# Designing a nanobody against a bacterial Rrf2 family transcriptional regulator

Target: MSTVLKLSEAASIAFHAMLFVAENTDGPVSAKTIASALDVSEAHLAKVLQRLAGVGLLRSTRGPKGGFTLGKPAKKITLLDVYEAIEGALSSARCLFGTPICDRKQCIFGEILPEVSKRLREHMATKTLFQLAQ

Starting nanobody, numbered sequentially along the chain: QVQLVESGGGLVQPGRSLRLSCAASGYDIAFRSMAWYRQAPGKQRELVASISRRGSTDYADSVKGRFTISRDNGKNTVYLQMNSLKPEDTAVYYCNVILTRYWGQGTQVTVSS

The predicted pose of the binder on its target:
């Protein structure tokens, strides 16, 4: 269920910011414009945009007409690229608590977390920003 | 089924005003930021104005101080007040639910002497 598969606020902002920039190709899109469109704080968005630019998914242009453009073609940017720019490498989860609390040989949730993680990774690795901006 | 219907376009002289309306049905605009885009012949579609769920607004530099976006969630409608119109404002204007595929069919605005 979606409530147990939560992405961080930063990752959510990153996905939506990347999609918004991909849909607005008539020039650089300012952080203020993105923040307004996504209804998020400029301060939090700025941190996310800096991370995305730092890994080359966005390109930053300075000046009064500046802003952000995609750092590479939308066809070459996967959802996994965006996720990993924010969260680091996606790995199989073995425990909802991150570090096992109970020291059991078997998780009380069985194998569901690794299975869900695999399906999520496969989806994110195959879906491009271009496909989603259509 | 979701529909966005723009209205209020027309032919006007430079310096005059128009008010565009975008009435939504089948979708509650209170849940999303809304935008007006425009596309002039031979040009790419450009973002003109946006308004967040909480009323925060943003404008393209070319229209700042002349255009005002507003929303009335009770009427499920978004507006674009366009003052001091210039010939370069001539375009088809589209309403959009941001980050969705929901677009209106467009309303023509022509500014000509």

All structures and binding outcomes here were computational predictions, and none was measured.

## Step 1

The binder received S50Y, D58Y, I98L and L99I. In CDR2, S50 had grazed target S36 and A37, while D58 formed a salt bridge with target K32 and a hydrogen bond with target T33. In CDR3, I98 lay against target F20 and A37, and L99 against target H16, L19, F20 and L38.

The combination was predicted to destabilize the complex greatly, leaving the starting design as the reference, the best so far. No reliable pose emerged, perhaps because charge pairing and hydrophobic fit were disturbed together.

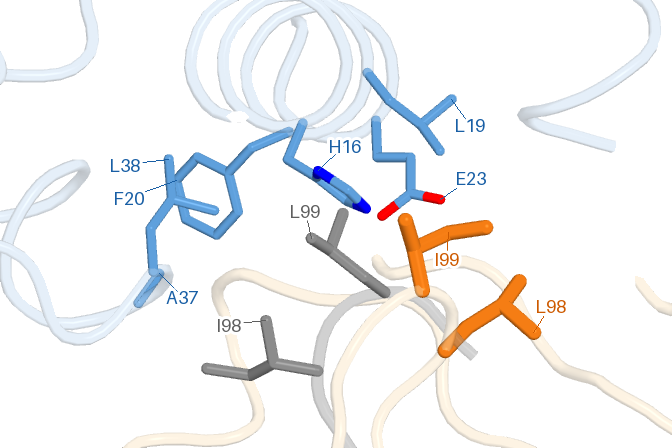
L99I and I98L beside target H16, L19, F20 and A37, with old side chains gray, new ones orange and target residues blue. Throughout, dashed lines are the polar contacts of just the one model drawn; the text goes by what most predictions agree on, which may be fewer bonds.

## Step 2

A30G, S33T and S56T came next. Binder A30 had no steady contact, S33 hydrogen-bonded to the backbone of target A37, and S56 brushed target S36.

Predicted affinity was essentially unchanged, and the reference stayed. Threonine retained a hydroxyl and the bond to A37, although binder Y37 lost packing against target N24, and binder L99 against target L38.

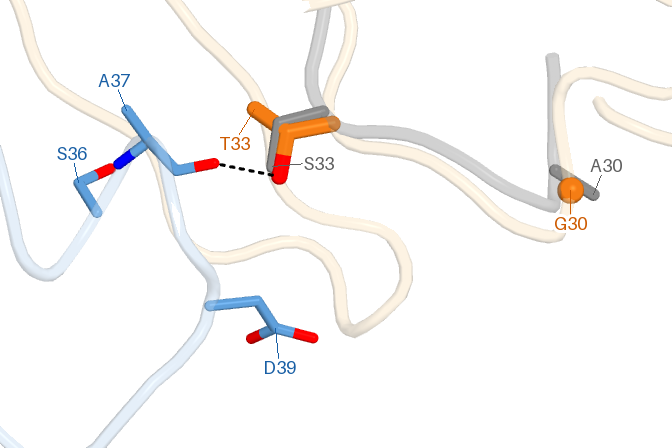
S33T and A30G, with target S36, A37 and D39.

## Step 3

The single replacement S50L altered a serine that scarcely reached target S36 and A37.

It was predicted to stabilize the complex and became the reference. Leucine rested against both helix residues, probably filling space that serine left empty. New hydrogen bonds joined binder S33 to the backbone of target S36, and the backbone of binder T57 to target K32.

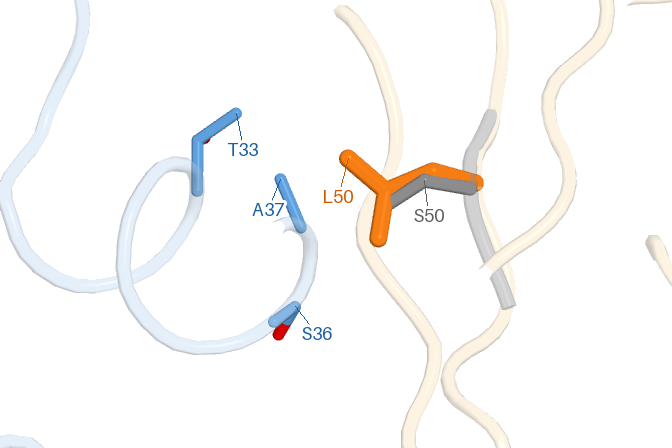
S50L beside target T33, S36 and A37.

## Step 4

S52R replaced a CDR2 serine lying at the fringe of target S36 and D39.

The variant was inferior by the score and was dropped. Arginine gained a salt bridge with D39 and a hydrogen bond to the backbone of target V40, but binder R54 lost its own bridge to D39, and binder T57 its bond to target K32. The new arginine apparently competed with an existing one.

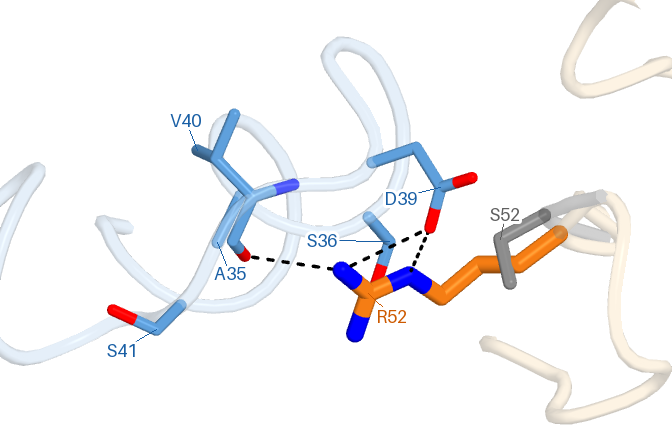
S52R near target S36, D39 and V40.

## Step 5

S33T, L50S and S56T were combined. Binder S33 had bonded to the backbones of target S36 and A37, L50 covered both residues, and S56 skimmed S36.

The set was expected to reduce affinity and was discarded. S50 only grazed S36, and the backbone bonds to target S36 and K32 disappeared. Since both threonines had been tolerated in step 2, losing leucine was the likeliest cause.

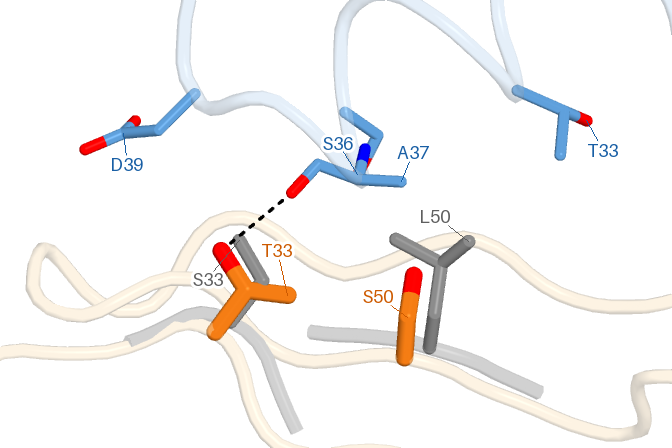
S33T and L50S, with target T33, S36 and A37.

## Step 6

This step introduced L50F, R53K, I98V and R101Y. Binder L50 had rested on target S36 and A37, R53 paired with target D39, and I98 met target F20 and A37. R101 had no regular partner.

The result was computed to be strongly unfavorable, so the reference held. The complex could not be modelled reliably. Phenylalanine may have been too bulky or valine too short, but neither was tested alone.

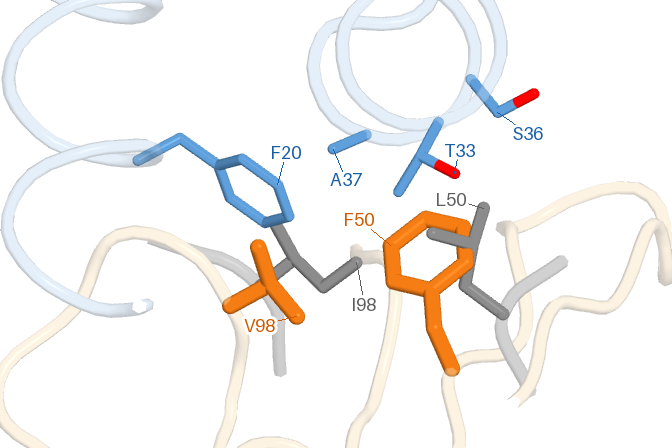
L50F and I98V beside target F20, S36 and A37.

## Step 7

L99K changed the CDR3 leucine nestled among target H16, L19, F20 and L38.

Lysine was predicted to destabilize the complex and was not kept. It reached H16 and L38 but lost L19 and F20, and binder I98 also lost F20. A charged side chain probably suited this largely hydrophobic patch poorly.

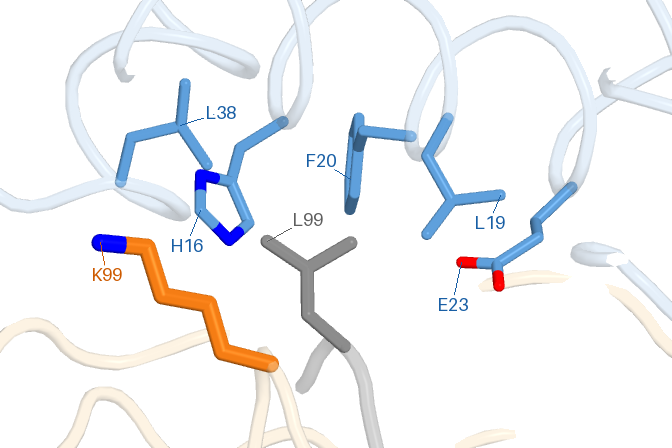
L99K among target H16, L19, F20 and L38.

## Step 8

R32G, S33T, S56Q and R101G were made together. Neither binder arginine had a steady contact; S33 bonded to the backbones of target S36 and A37, and S56 lightly touched S36.

The variant was expected to enhance affinity, and all four replacements entered the reference. Binder T33 kept only the A37 bond, and G101 brushed target Q134. Binder Q44 gained packing against target D26, and R54 against target D39, while binder I98 lost target A37 and L99 lost target L38. These mixed changes did not clearly explain the gain.

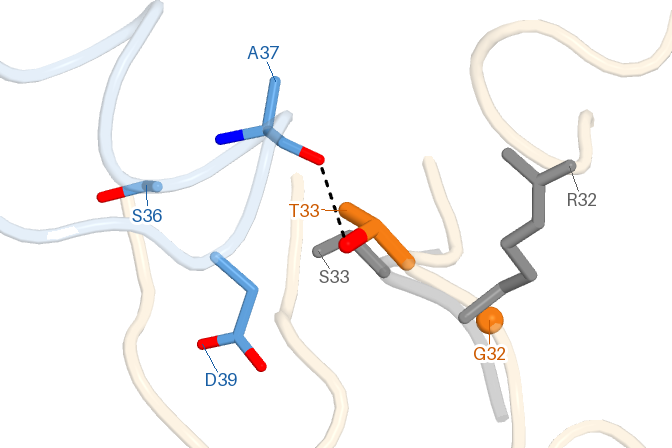
S33T and R32G, with target S36, A37 and D39.

## Step 9

T100I replaced a CDR3 threonine that made no lasting contact with the target.

The change was computed to be unfavorable, and threonine stayed. Isoleucine found no partner either, so the contacts offered no explanation.

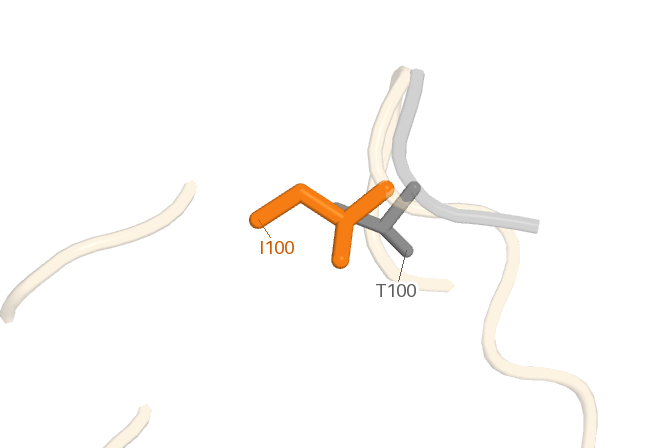
T100I, with no target residue close enough to draw.

## Step 10

The next replacements were F31T, R53A and T57I. Binder F31 had no consistent contact, R53 formed a salt bridge with target D39, and the backbone of T57 bonded to target K32.

This design was superior by the score and became the reference. I57 preserved the backbone bond. A53 only grazed D39, but binder S52 and R54 gained hydrogen bonds to that aspartate, including backbone bonds for R54. Removing one arginine may have let its neighbors settle around D39, although no replacement could be credited individually.

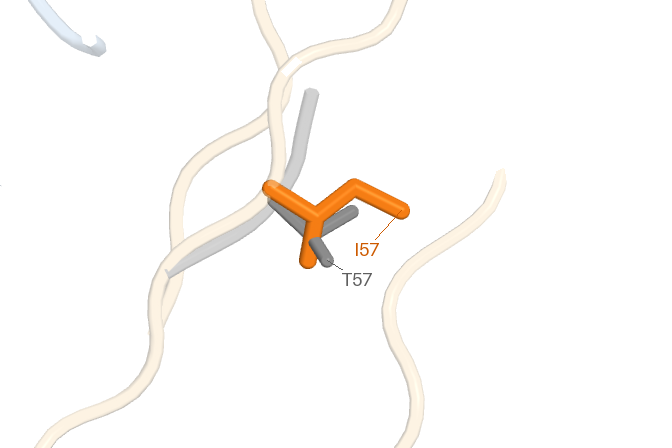
T57I, with no target residue near enough to show.

## Step 11

L50F, S52W and A53E altered CDR2. Binder L50 had lain against target S36 and A37, S52 hydrogen-bonded to target D39, and A53 sat at its edge.

A large loss of affinity was predicted, and the variant was set aside. Its placement was uncertain. Two large rings could have crowded the helix, while glutamate could have repelled D39.

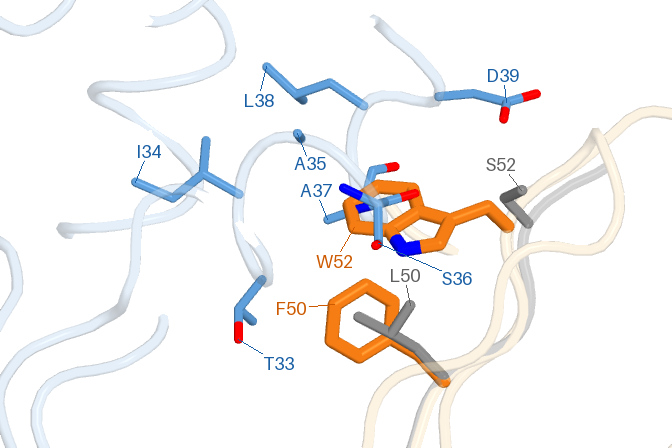
S52W and L50F laid onto the earlier design's pose, near target S36, A37 and D39.

## Step 12

A53D was tested alone, at the alanine bordering target D39.

Aspartate was expected to reduce affinity, so alanine remained. The replacement brought two negative charges close together, and binder R54 lost a backbone hydrogen bond to D39. Repulsion was the probable cause.

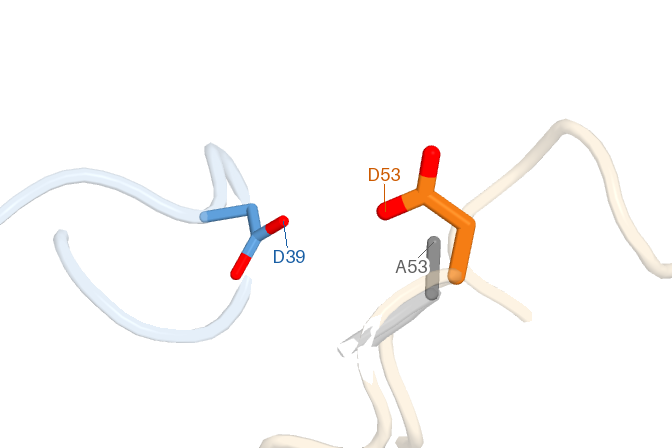
A53D beside target D39.

## Step 13

T33I, L50P, A53G and L99A were applied. Binder T33 had bonded to the backbone of target A37, L50 met target S36 and A37, A53 skimmed target D39, and L99 covered target H16, L19 and F20.

The variant was far inferior by the score and was abandoned. No dependable binding arrangement was found, plausibly because a hydrogen-bonding hydroxyl and both leucines were removed at once.

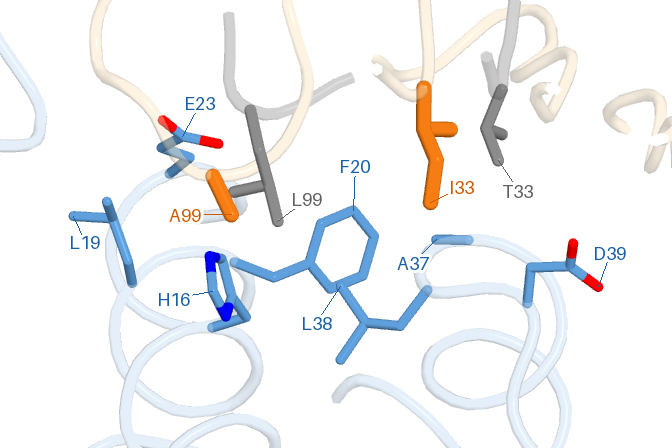
L99A and T33I, with target H16, L19, F20 and A37.

## Step 14

This variant carried D28S, L50S, Q56K and I57T. Binder D28 lacked a steady partner, L50 and Q56 both met target S36, and L50 also covered target A37. Q56 hydrogen-bonded to target D39, and the backbone of I57 to target K32.

The set was predicted to destabilize the complex, and the reference stood. S50 retained only a marginal contact, K56 bonded to the backbone of target V40 instead of D39, and T57 lost the K32 bond. As in step 5, losing leucine probably contributed.

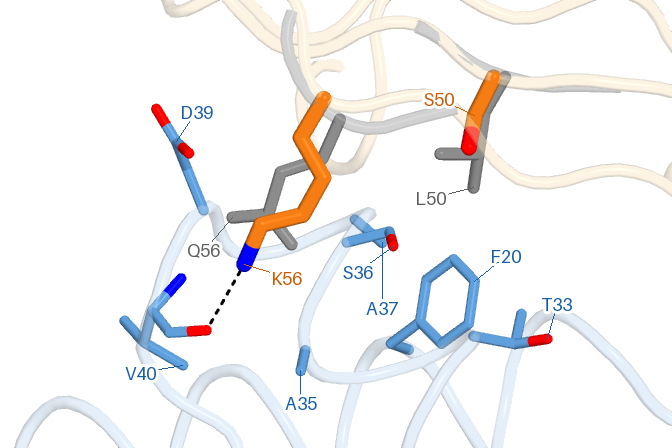
Q56K and L50S near target S36, A37, D39 and V40.

## Step 15

T33G, L50E, S52K and L99S followed. Binder T33 and S52 had hydrogen-bonded to target A37 and D39, respectively. L50 had covered target S36 and A37, and L99 target H16, L19 and F20.

Together they were computed to be highly unfavorable and were rejected. The prediction gave no trustworthy pose; polar side chains were presumably poor substitutes for the two leucines.

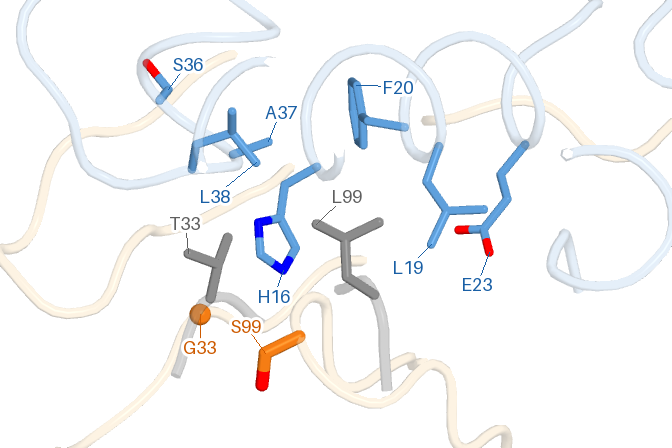
L99S and T33G laid onto the earlier design's pose, near target L19, F20 and A37.

## Step 16

The binder received A53N, R54I, D58N and L99Y. A53 had bordered target D39, R54 and D58 formed salt bridges with target D39 and K32, respectively, and L99 lay on target H16, L19 and F20.

Affinity was expected to fall sharply, leaving the reference in place. The binding mode was unresolved. Removing the charges behind both salt bridges was one plausible cause, alongside the larger ring at binder position 99.

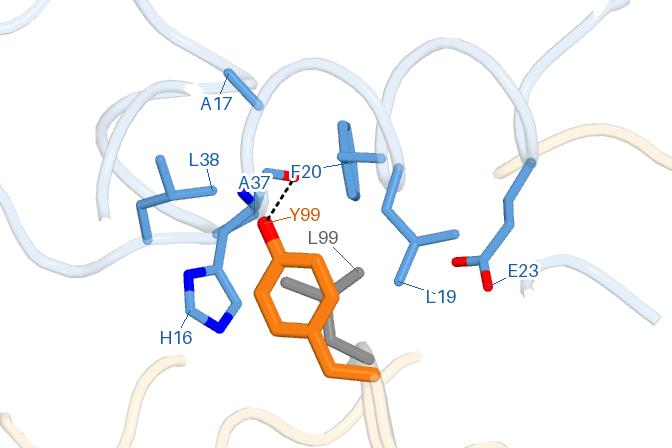
L99Y among target H16, L19 and F20.

## Step 17

T33H, D58Y, I98V and L99Q were introduced. Binder T33 had bonded to target A37, and D58 to target K32 and T33. I98 and L99 shared target F20, with L99 also reaching target H16 and L19.

The combination was predicted to destabilize the complex severely and was not adopted. With no credible pose, the damage could not be apportioned between altered polar contacts and hydrophobic packing.

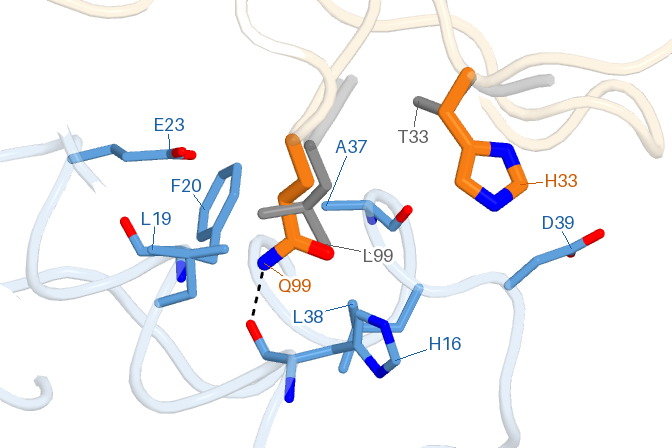
L99Q and T33H, with target H16, L19, F20 and A37.

## Step 18

S52Y, A53N and L99V were combined. Binder S52 had hydrogen-bonded to target D39, A53 grazed it, and L99 rested against target H16, L19 and F20.

This variant was far inferior by the score, and the reference was retained. It could not be positioned with confidence. Tyrosine may have crowded D39, and valine may have lacked leucine's reach.

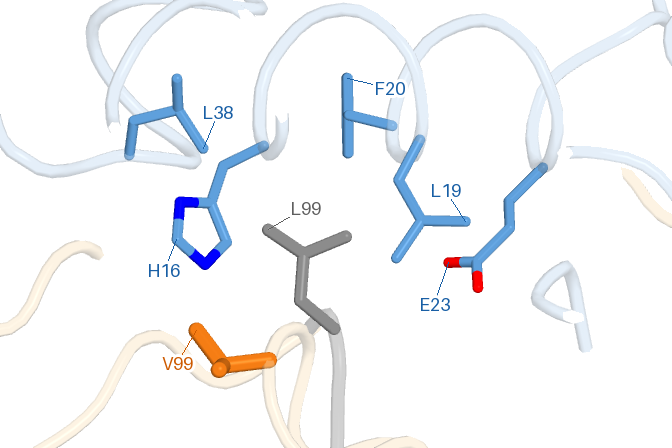
L99V laid onto the earlier design's pose, beside target H16, L19 and F20.

## What the predictions favored

The best design came from step 10 and carried F31T, R32G, S33T, S50L, R53A, S56Q, T57I and R101G. It had a confidently modelled interface and was far superior to the start by the score.

Final nanobody: QVQLVESGGGLVQPGRSLRLSCAASGYDIATGTMAWYRQAPGKQRELVALISARGQIDYADSVKGRFTISRDNGKNTVYLQMNSLKPEDTAVYYCNVILTGYWGQGTQVTVSS

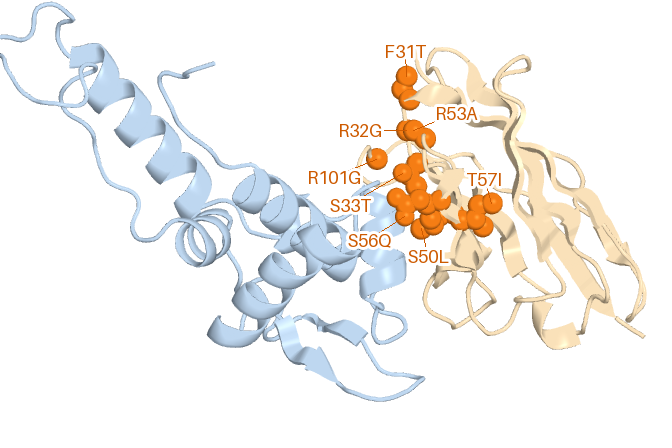
The final complex, with the target pale blue, the binder pale orange and side chains differing from the start as orange spheres.

The predictions favored leucine at binder position 50 against target S36 and A37, and at 99 against target H16, L19 and F20, supported by binder I98. Serine or threonine at binder position 33 supplied a hydrogen bond to the A37 backbone. Binder D58 complemented target K32 and T33, while binder S52, R54 and Q56 surrounded target D39 with hydrogen bonds and a salt bridge. In the framework, binder Y37 and Q44 bonded to target N24 and T25.

Single replacements argued against lysine at binder position 99, arginine at 52, aspartate at 53 and isoleucine at 100. Aromatic residues at 50 or 52 and the loss of D58 appeared only in poorly scoring combinations, so the case for avoiding them was less direct.